# Side-chain replacements in a minibinder against an actinomycete phosphatase

The target was a phosphatase from Actinomycetes.

Target sequence: MISPTAPQILAETDAILFDFNGTLSNDEDLLQSCYAQALLELNYPALGVTEYEALLGRSEPDIAETLIRARSDKDIKAQTTLLIDAVARQYQTACQQVPRVSTATVFMIKELAKTHKLGIVTGTLRRLIEPVLSDLGIAEYFHTVITIEDVHKGKPAPEGFLLGAAHLHISPSKIMVFEDSAAGVAAAHAAGMKVIAVGPAAGLSEFLEKIEDFPHIAV

Starting binder sequence: MIEVEMKVEDEEIEGLYEWIEENGAFLYLDEDGRAFVYVKNEKQADKLIKFFHKLKEERRRRR

Computed backbone of the complex, before any changes:
């Protein structure tokens, strides 16, 4: 039984699927601000102190609908669409002013693309993610971008990751997933994939460069 | 860092990751349910091991 190393994990991997929000993009605080401002723009009661935190990990349509249902019992679909429109406008503007995908992350994407097929599997909407990828000039490095519109069930269901694997033409057992949420880790595992979960304190580059010969404890 | 290896069942993944997120660790989980958790030091490793045993005991009681 051999402890894994980053070179060994990468050598056994043909493709990498990334989560976007909280993984490639440091934008959860921004998204919370966007929802707060969009609710006020639409003349709804303000976002509660812990209300957004309770929704972390859900897809953007699920978050938006939940916030609207808490504030209205009429025209839910139409009001959810208006909320999403406002969030998308604010998100796009903010990301253009201050990119939430770091230059270190852009460099990592370019380096990994030299040796691996790359894709994204996200619970966000295509209209939120595509402008960011285009503005940063990194869209070309991803063979596929699976958004919430492409699936019937979001994370923790494995559907999005399996669809990504199908688009890449790579067996799930040869895919590594980078994730930052419990639902995403569960989804990737249910898809039969390897998962690296990047916590708030851990960097992807630190994991990829230094995971060798750590002291080992088996439980 | 210290690498702690454990075997996880599907039902345990979310609880394990919640601990990992709260404690500033990170996780490699292979396709077979073998989890390798990377913690800062021995004190964190001991906390993780205690948590994992508790998680396993709670699962058994529910079954």

All structures and outcomes described here were computed rather than measured, and real binding may differ.

## The binder's strands and adjoining loops

Trial 1 introduced L27E/Y38L into the starting design, the first template. Binder L27 had paired its backbone with target A197, and binder Y38 had rested on target F207 and F214. Relative to the template, the predicted binding outcome was a loss. The variant could not be placed reliably on the target. A charge beside the paired backbones or the loss of an aromatic ring could have been responsible.

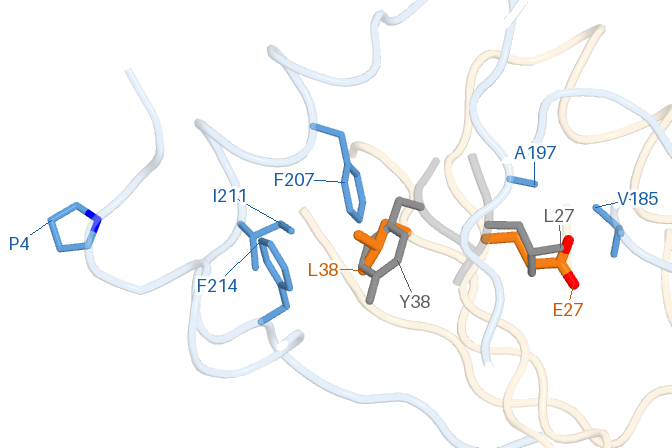
Binder L27E/Y38L, with old side chains in gray, new ones in orange, and target residues including A197, F207 and F214 in blue. Each close-up shows one of several predicted models, with close polar atoms joined by dashes; a bond that most other predictions lack is treated as absent in the text.

Trial 2 tested M1F/L27P, where binder M1 had touched target F214 and binder L27 had paired with target A197. This variant was predicted to bind far less tightly than the template, and no dependable bound arrangement emerged. Proline lacks the amide hydrogen used in strand pairing, making L27P a plausible cause, although it was not isolated.

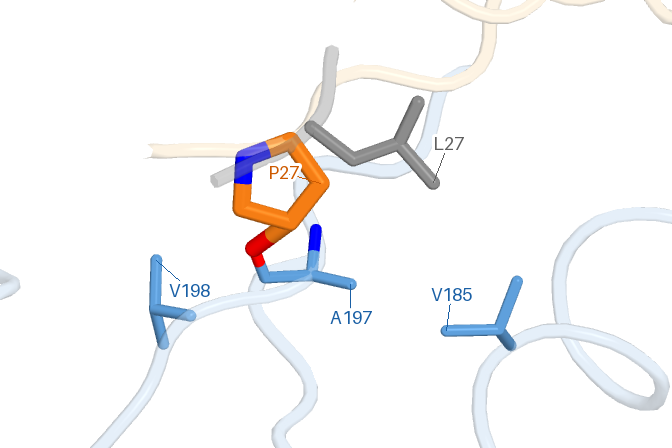
Binder L27P beside target V185, A197 and V198.

Trial 3 combined E3L/A25L. Binder E3 had formed backbone hydrogen bonds with target P215 and I217, and had both touched and hydrogen-bonded to target H216. Binder A25 had grazed target G199. Introduced into the template, the pair produced a loss in predicted binding. The binder's position became uncertain, so neither leucine could be singled out.

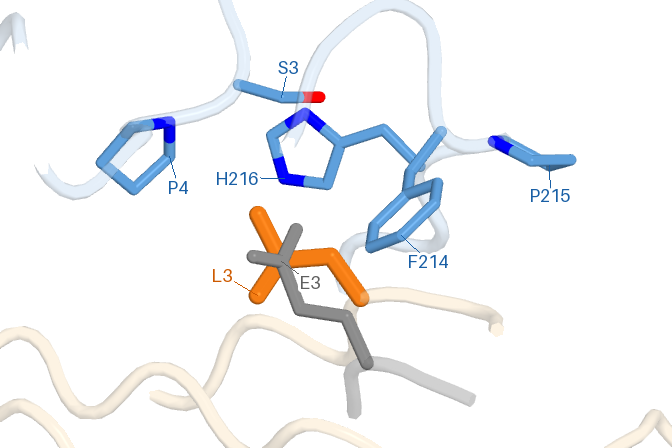
Binder E3L near target F214, P215 and H216.

Trial 4 made E5Y/D30I. Binder E5 had hydrogen-bonded to target H216 and paired its backbone with target I217 and V219, while binder D30 had no consistent partner. The computed outcome against the template was a loss. Again there was no reliable complex to show which of the two acidic side chains, if either, was missed.

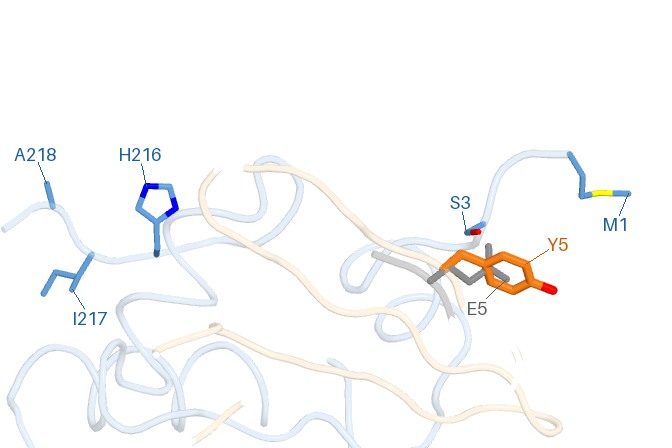
Binder E5Y near target H216, I217 and A218.

Trial 5 made the single replacement E3A, removing the binder glutamate that had engaged target H216. Taken alone, it was predicted to bind far more tightly than the template. Binder A3 kept the backbone bonds to target P215 and I217, and binder L29 gained contact with target V195. A small, neutral side chain may have let the strands settle better, outweighing the lost hydrogen bond. This variant became the template.

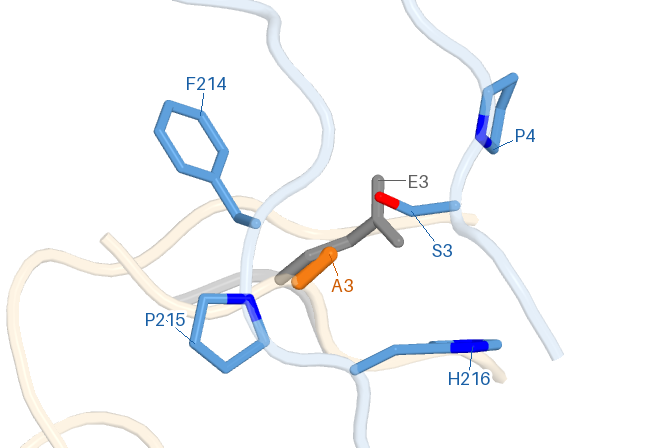
Binder E3A near target S3, P215 and H216.

## The surfaces around target I211 and H189

Trial 6 tested Y38W/A45I. Binder Y38 had hydrogen-bonded to the backbone of target P4 and lain against target I211 and F214, while binder A45 had just reached target I217. The pair lowered predicted binding relative to the template. W38 kept the nonpolar contacts but lost the hydrogen bond. Target I217 met binder I45 and lost binder I2, and binder E31 gained a salt bridge to target K194. The missing tyrosine hydroxyl or crowding by isoleucine may have offset these additions.

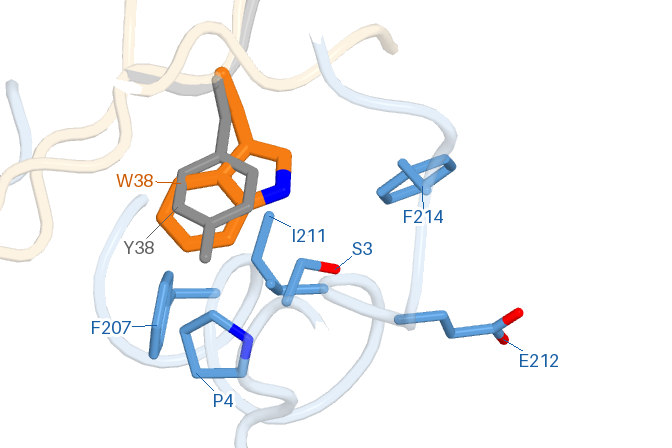
Binder Y38W among target P4, F207, I211 and F214.

Trial 7 introduced G33T/A45G at binder positions that had lightly touched target H189 and I217, respectively. Compared with the template, the modelled outcome was a loss. Neither new residue held a contact. Binder D32 gained a backbone hydrogen bond to target H189, but binder L29 no longer rested on target V195, suggesting a shift in how the strands were seated.

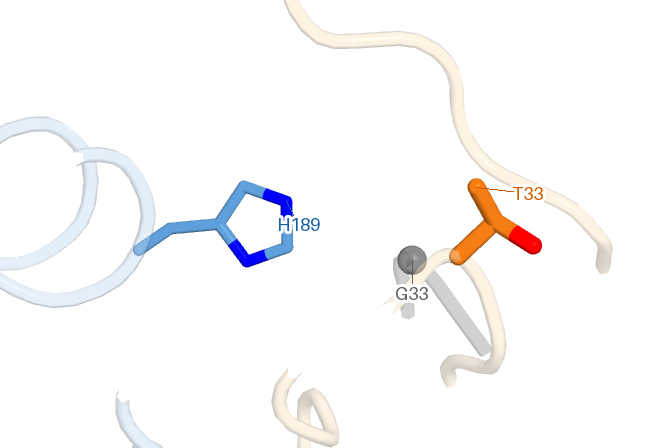
Binder G33T beside target H189.

Trial 8 made L29F. Binder L29 had lain against target H189 and V195 and paired its backbone with the latter. The variant was expected to bind far less tightly than the template. Yet F29 kept these contacts and added target V185. Binder Y28 and E31 also reached target I196 and S173, respectively, while binder F36 left target S3. The larger ring may have wedged the binder into a poorer fit despite the added contacts.

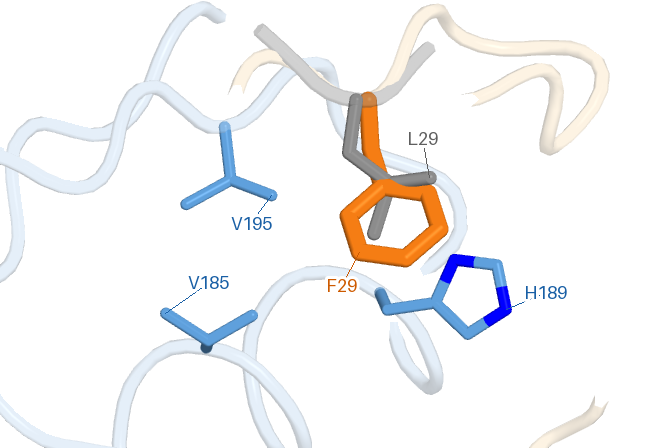
Binder L29F with target V185, H189 and V195.

## The target's C-terminal stretch and the helix bearing V185

Trial 9 tested F26L, where binder F26 had contacted target V198 and F207. In the template, it produced essentially no change in predicted binding and was not carried forward. Leucine reached the same residues, suggesting that this patch needed a nonpolar partner but not necessarily a ring.

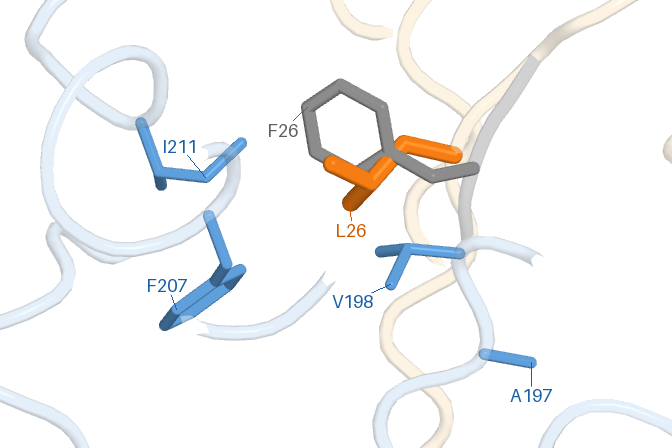
Binder F26L near target V198 and F207.

Trial 10 made V4M at a binder valine that had rested on target V219. The predicted outcome against the template was a loss. Methionine touched target I217 as well as V219, but neighboring binder E5 lost contact with target A218. Compact, β-branched valine may have supported the strand better than a long, flexible side chain.

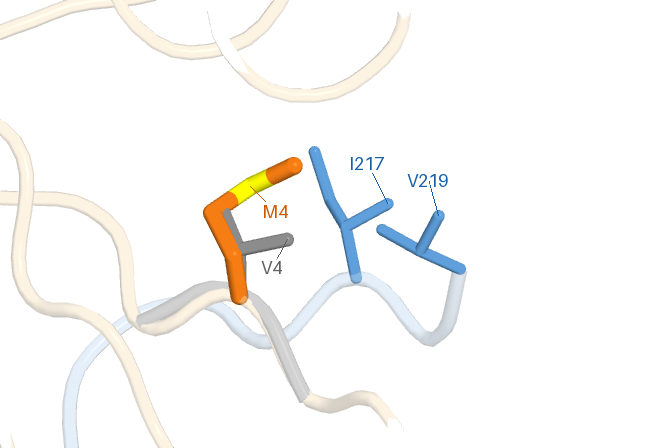
Binder V4M with target I217 and V219.

Trial 11 combined V4K/I13L. Binder V4 had met target V219, and binder I13, in the first helix, had met target V185 and H189. The variant was predicted to bind much less tightly than the template. K4 had no lasting contact, and L13 only brushed target H189. Binder E5 lost its hydrogen bonds to target H216 and I217 and its contact with target A218. Lysine may have loosened the strand while leucine fitted the target helix poorly, but their effects were not separated.

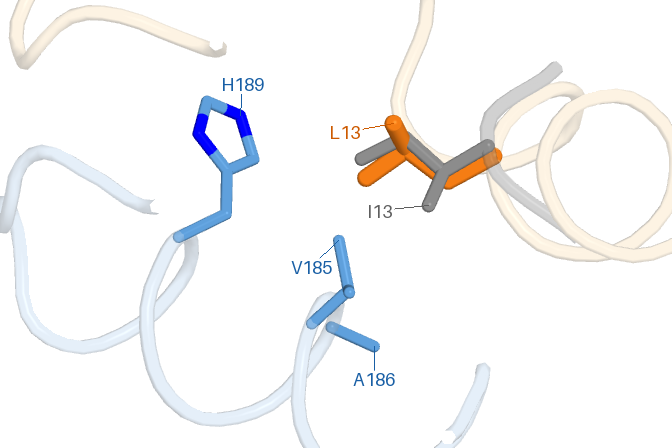
Binder I13L near target V185, A186 and H189.

## The target loops at G192, D180 and H216

Trial 12 introduced E31Q/A35G. Binder E31 had touched target G192, whereas binder A35 had no regular contact. Together they produced a gain in predicted binding over the template, and both were carried forward. Q31 still touched target G192, G35 made no contact, and binder L27 stopped packing against target A197. These contacts did not explain the gain or show which replacement mattered.

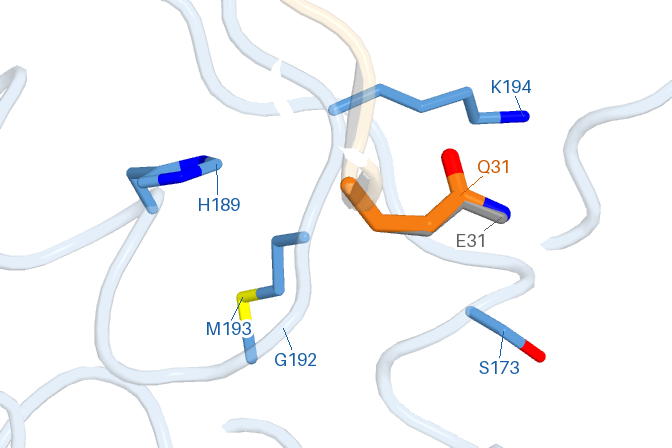
Binder E31Q near target G192, M193 and K194.

Trial 13 applied A3E/Y17H to this new template. Binder A3 had paired with target P215 and I217. Binder Y17 had hydrogen-bonded to the backbones of target D180 and V198 and covered target D180, S181, A182 and A197. The computed outcome was a large loss. H17 retained only the bond to target D180 and contact with S181 and A182, and binder I13 left target A186. E3 added hydrogen bonds to target S3 and H216. Reduced helix packing may have contributed, but reversing E3A could itself have accounted for the loss.

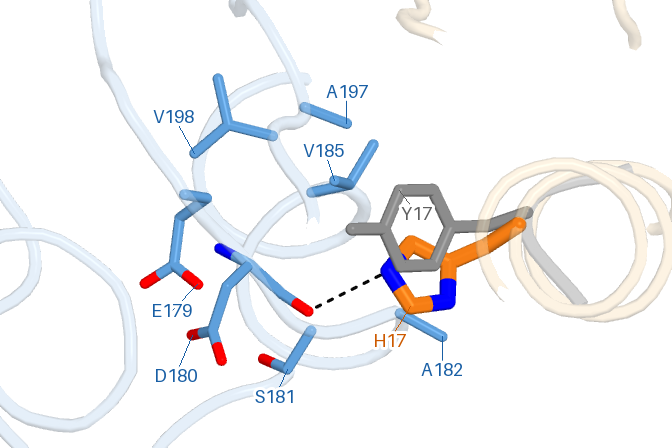
Binder Y17H among target D180, S181, A182 and V198.

Trial 14 tested A3E/D46E, changing the same strand-paired alanine along with binder D46, which had no stable target contact. This variant was predicted to bind far less tightly than the template. E3 again engaged target H216. Binder F26 reached target G203, and binder Y38 gained target F207 but lost its bond to target P4. Since E46 also lacked contacts, glutamate at position 3 was the likelier cause, in agreement with trial 5.

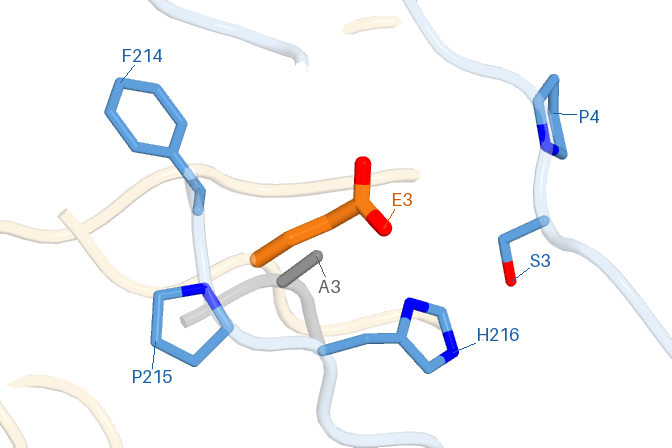
Binder A3E near target P4, P215 and H216.

Trial 15 made E21A, shortening a binder helix residue that had leaned on target P200. Introduced into the template, it left predicted binding about the same and was not retained. The P200 contact disappeared, perhaps balanced by new contacts of binder E14, L27 and Y38 with target A182, A197 and F207, respectively.

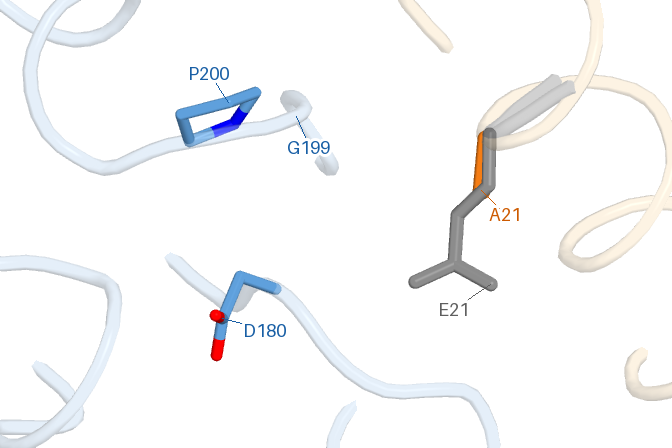
Binder E21A near target D180, G199 and P200.

Trial 16 combined Y17I/E21A, replacing the binder tyrosine that had bridged target D180 and V198 and the glutamate that had touched target P200. With the template as the comparison, the predicted outcome was a gain, and both replacements were kept. I17 lacked the tyrosine's hydrogen bonds but sat against target S181, A182 and V185, while A21 had no partner. Binder E14 and L27 gained target A182 and A197, respectively. Binder D10 lost its bond to target H189, and binder F36 left target H216. Because E21A alone was neutral, Y17I probably supplied the gain, at least alongside A21, perhaps by fitting the nonpolar face of the target helix more closely.

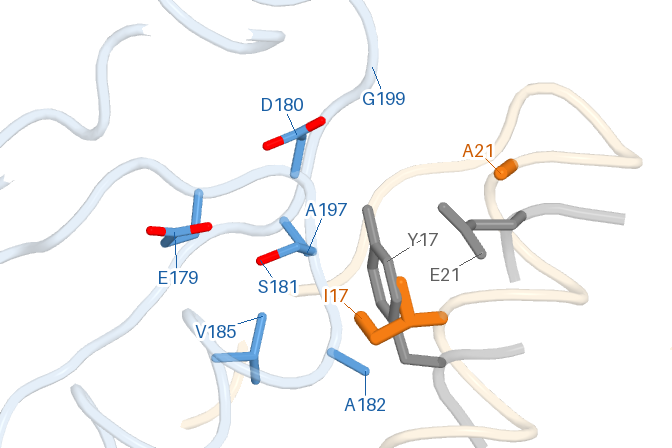
Binder Y17I/E21A near target S181, A182, V185 and G199.

## The interface as a whole

The best design came from trial 16 and carried E3A/Y17I/E21A/E31Q/A35G. It was predicted to bind far better than the starting design, with a confidently modelled interface.

Final binder sequence: MIAVEMKVEDEEIEGLIEWIAENGAFLYLDQDGRGFVYVKNEKQADKLIKFFHKLKEERRRRR

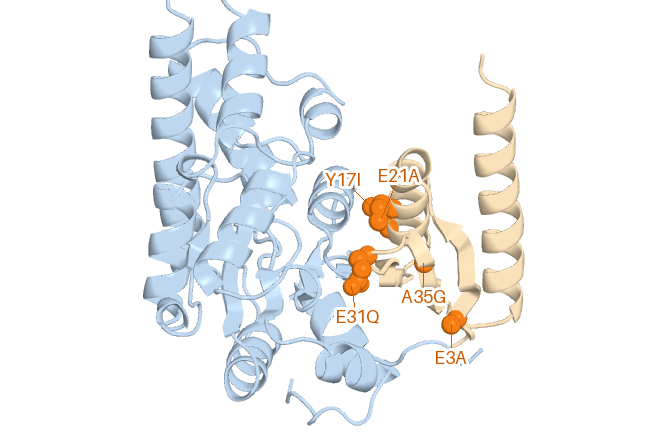
The whole final complex, with the target in pale blue, the binder in pale orange and side chains that differ from the start as orange spheres.

The predictions favored a binder that paired the backbones of L27 and L29 with target A197 and V195 and surrounded that pairing with nonpolar side chains. On one side, isoleucines at binder positions 13 and 17 covered the target helix around A182, V185 and A186. On the other, aromatic binder Y28, F36 and Y38 gathered around target P4, with Y38 also supplying a hydrogen bond. Binder position 26 accepted phenylalanine or leucine against target V198 and F207.

In the binder's first strand, the predictions strongly preferred alanine to glutamate at position 3 and favored valine at position 4, although neither was among the final model's main contacts. Q31 and G35 were favored as a pair. The clearest things to avoid were glutamate at binder position 3, phenylalanine at 29 and methionine at 4. Proline or glutamate at 27 and lysine at 4 were also suspect, though tested only in pairs. Overall, the predictions appeared to favor a close fit around the paired strands over extra bulk or additional side-chain hydrogen bonds.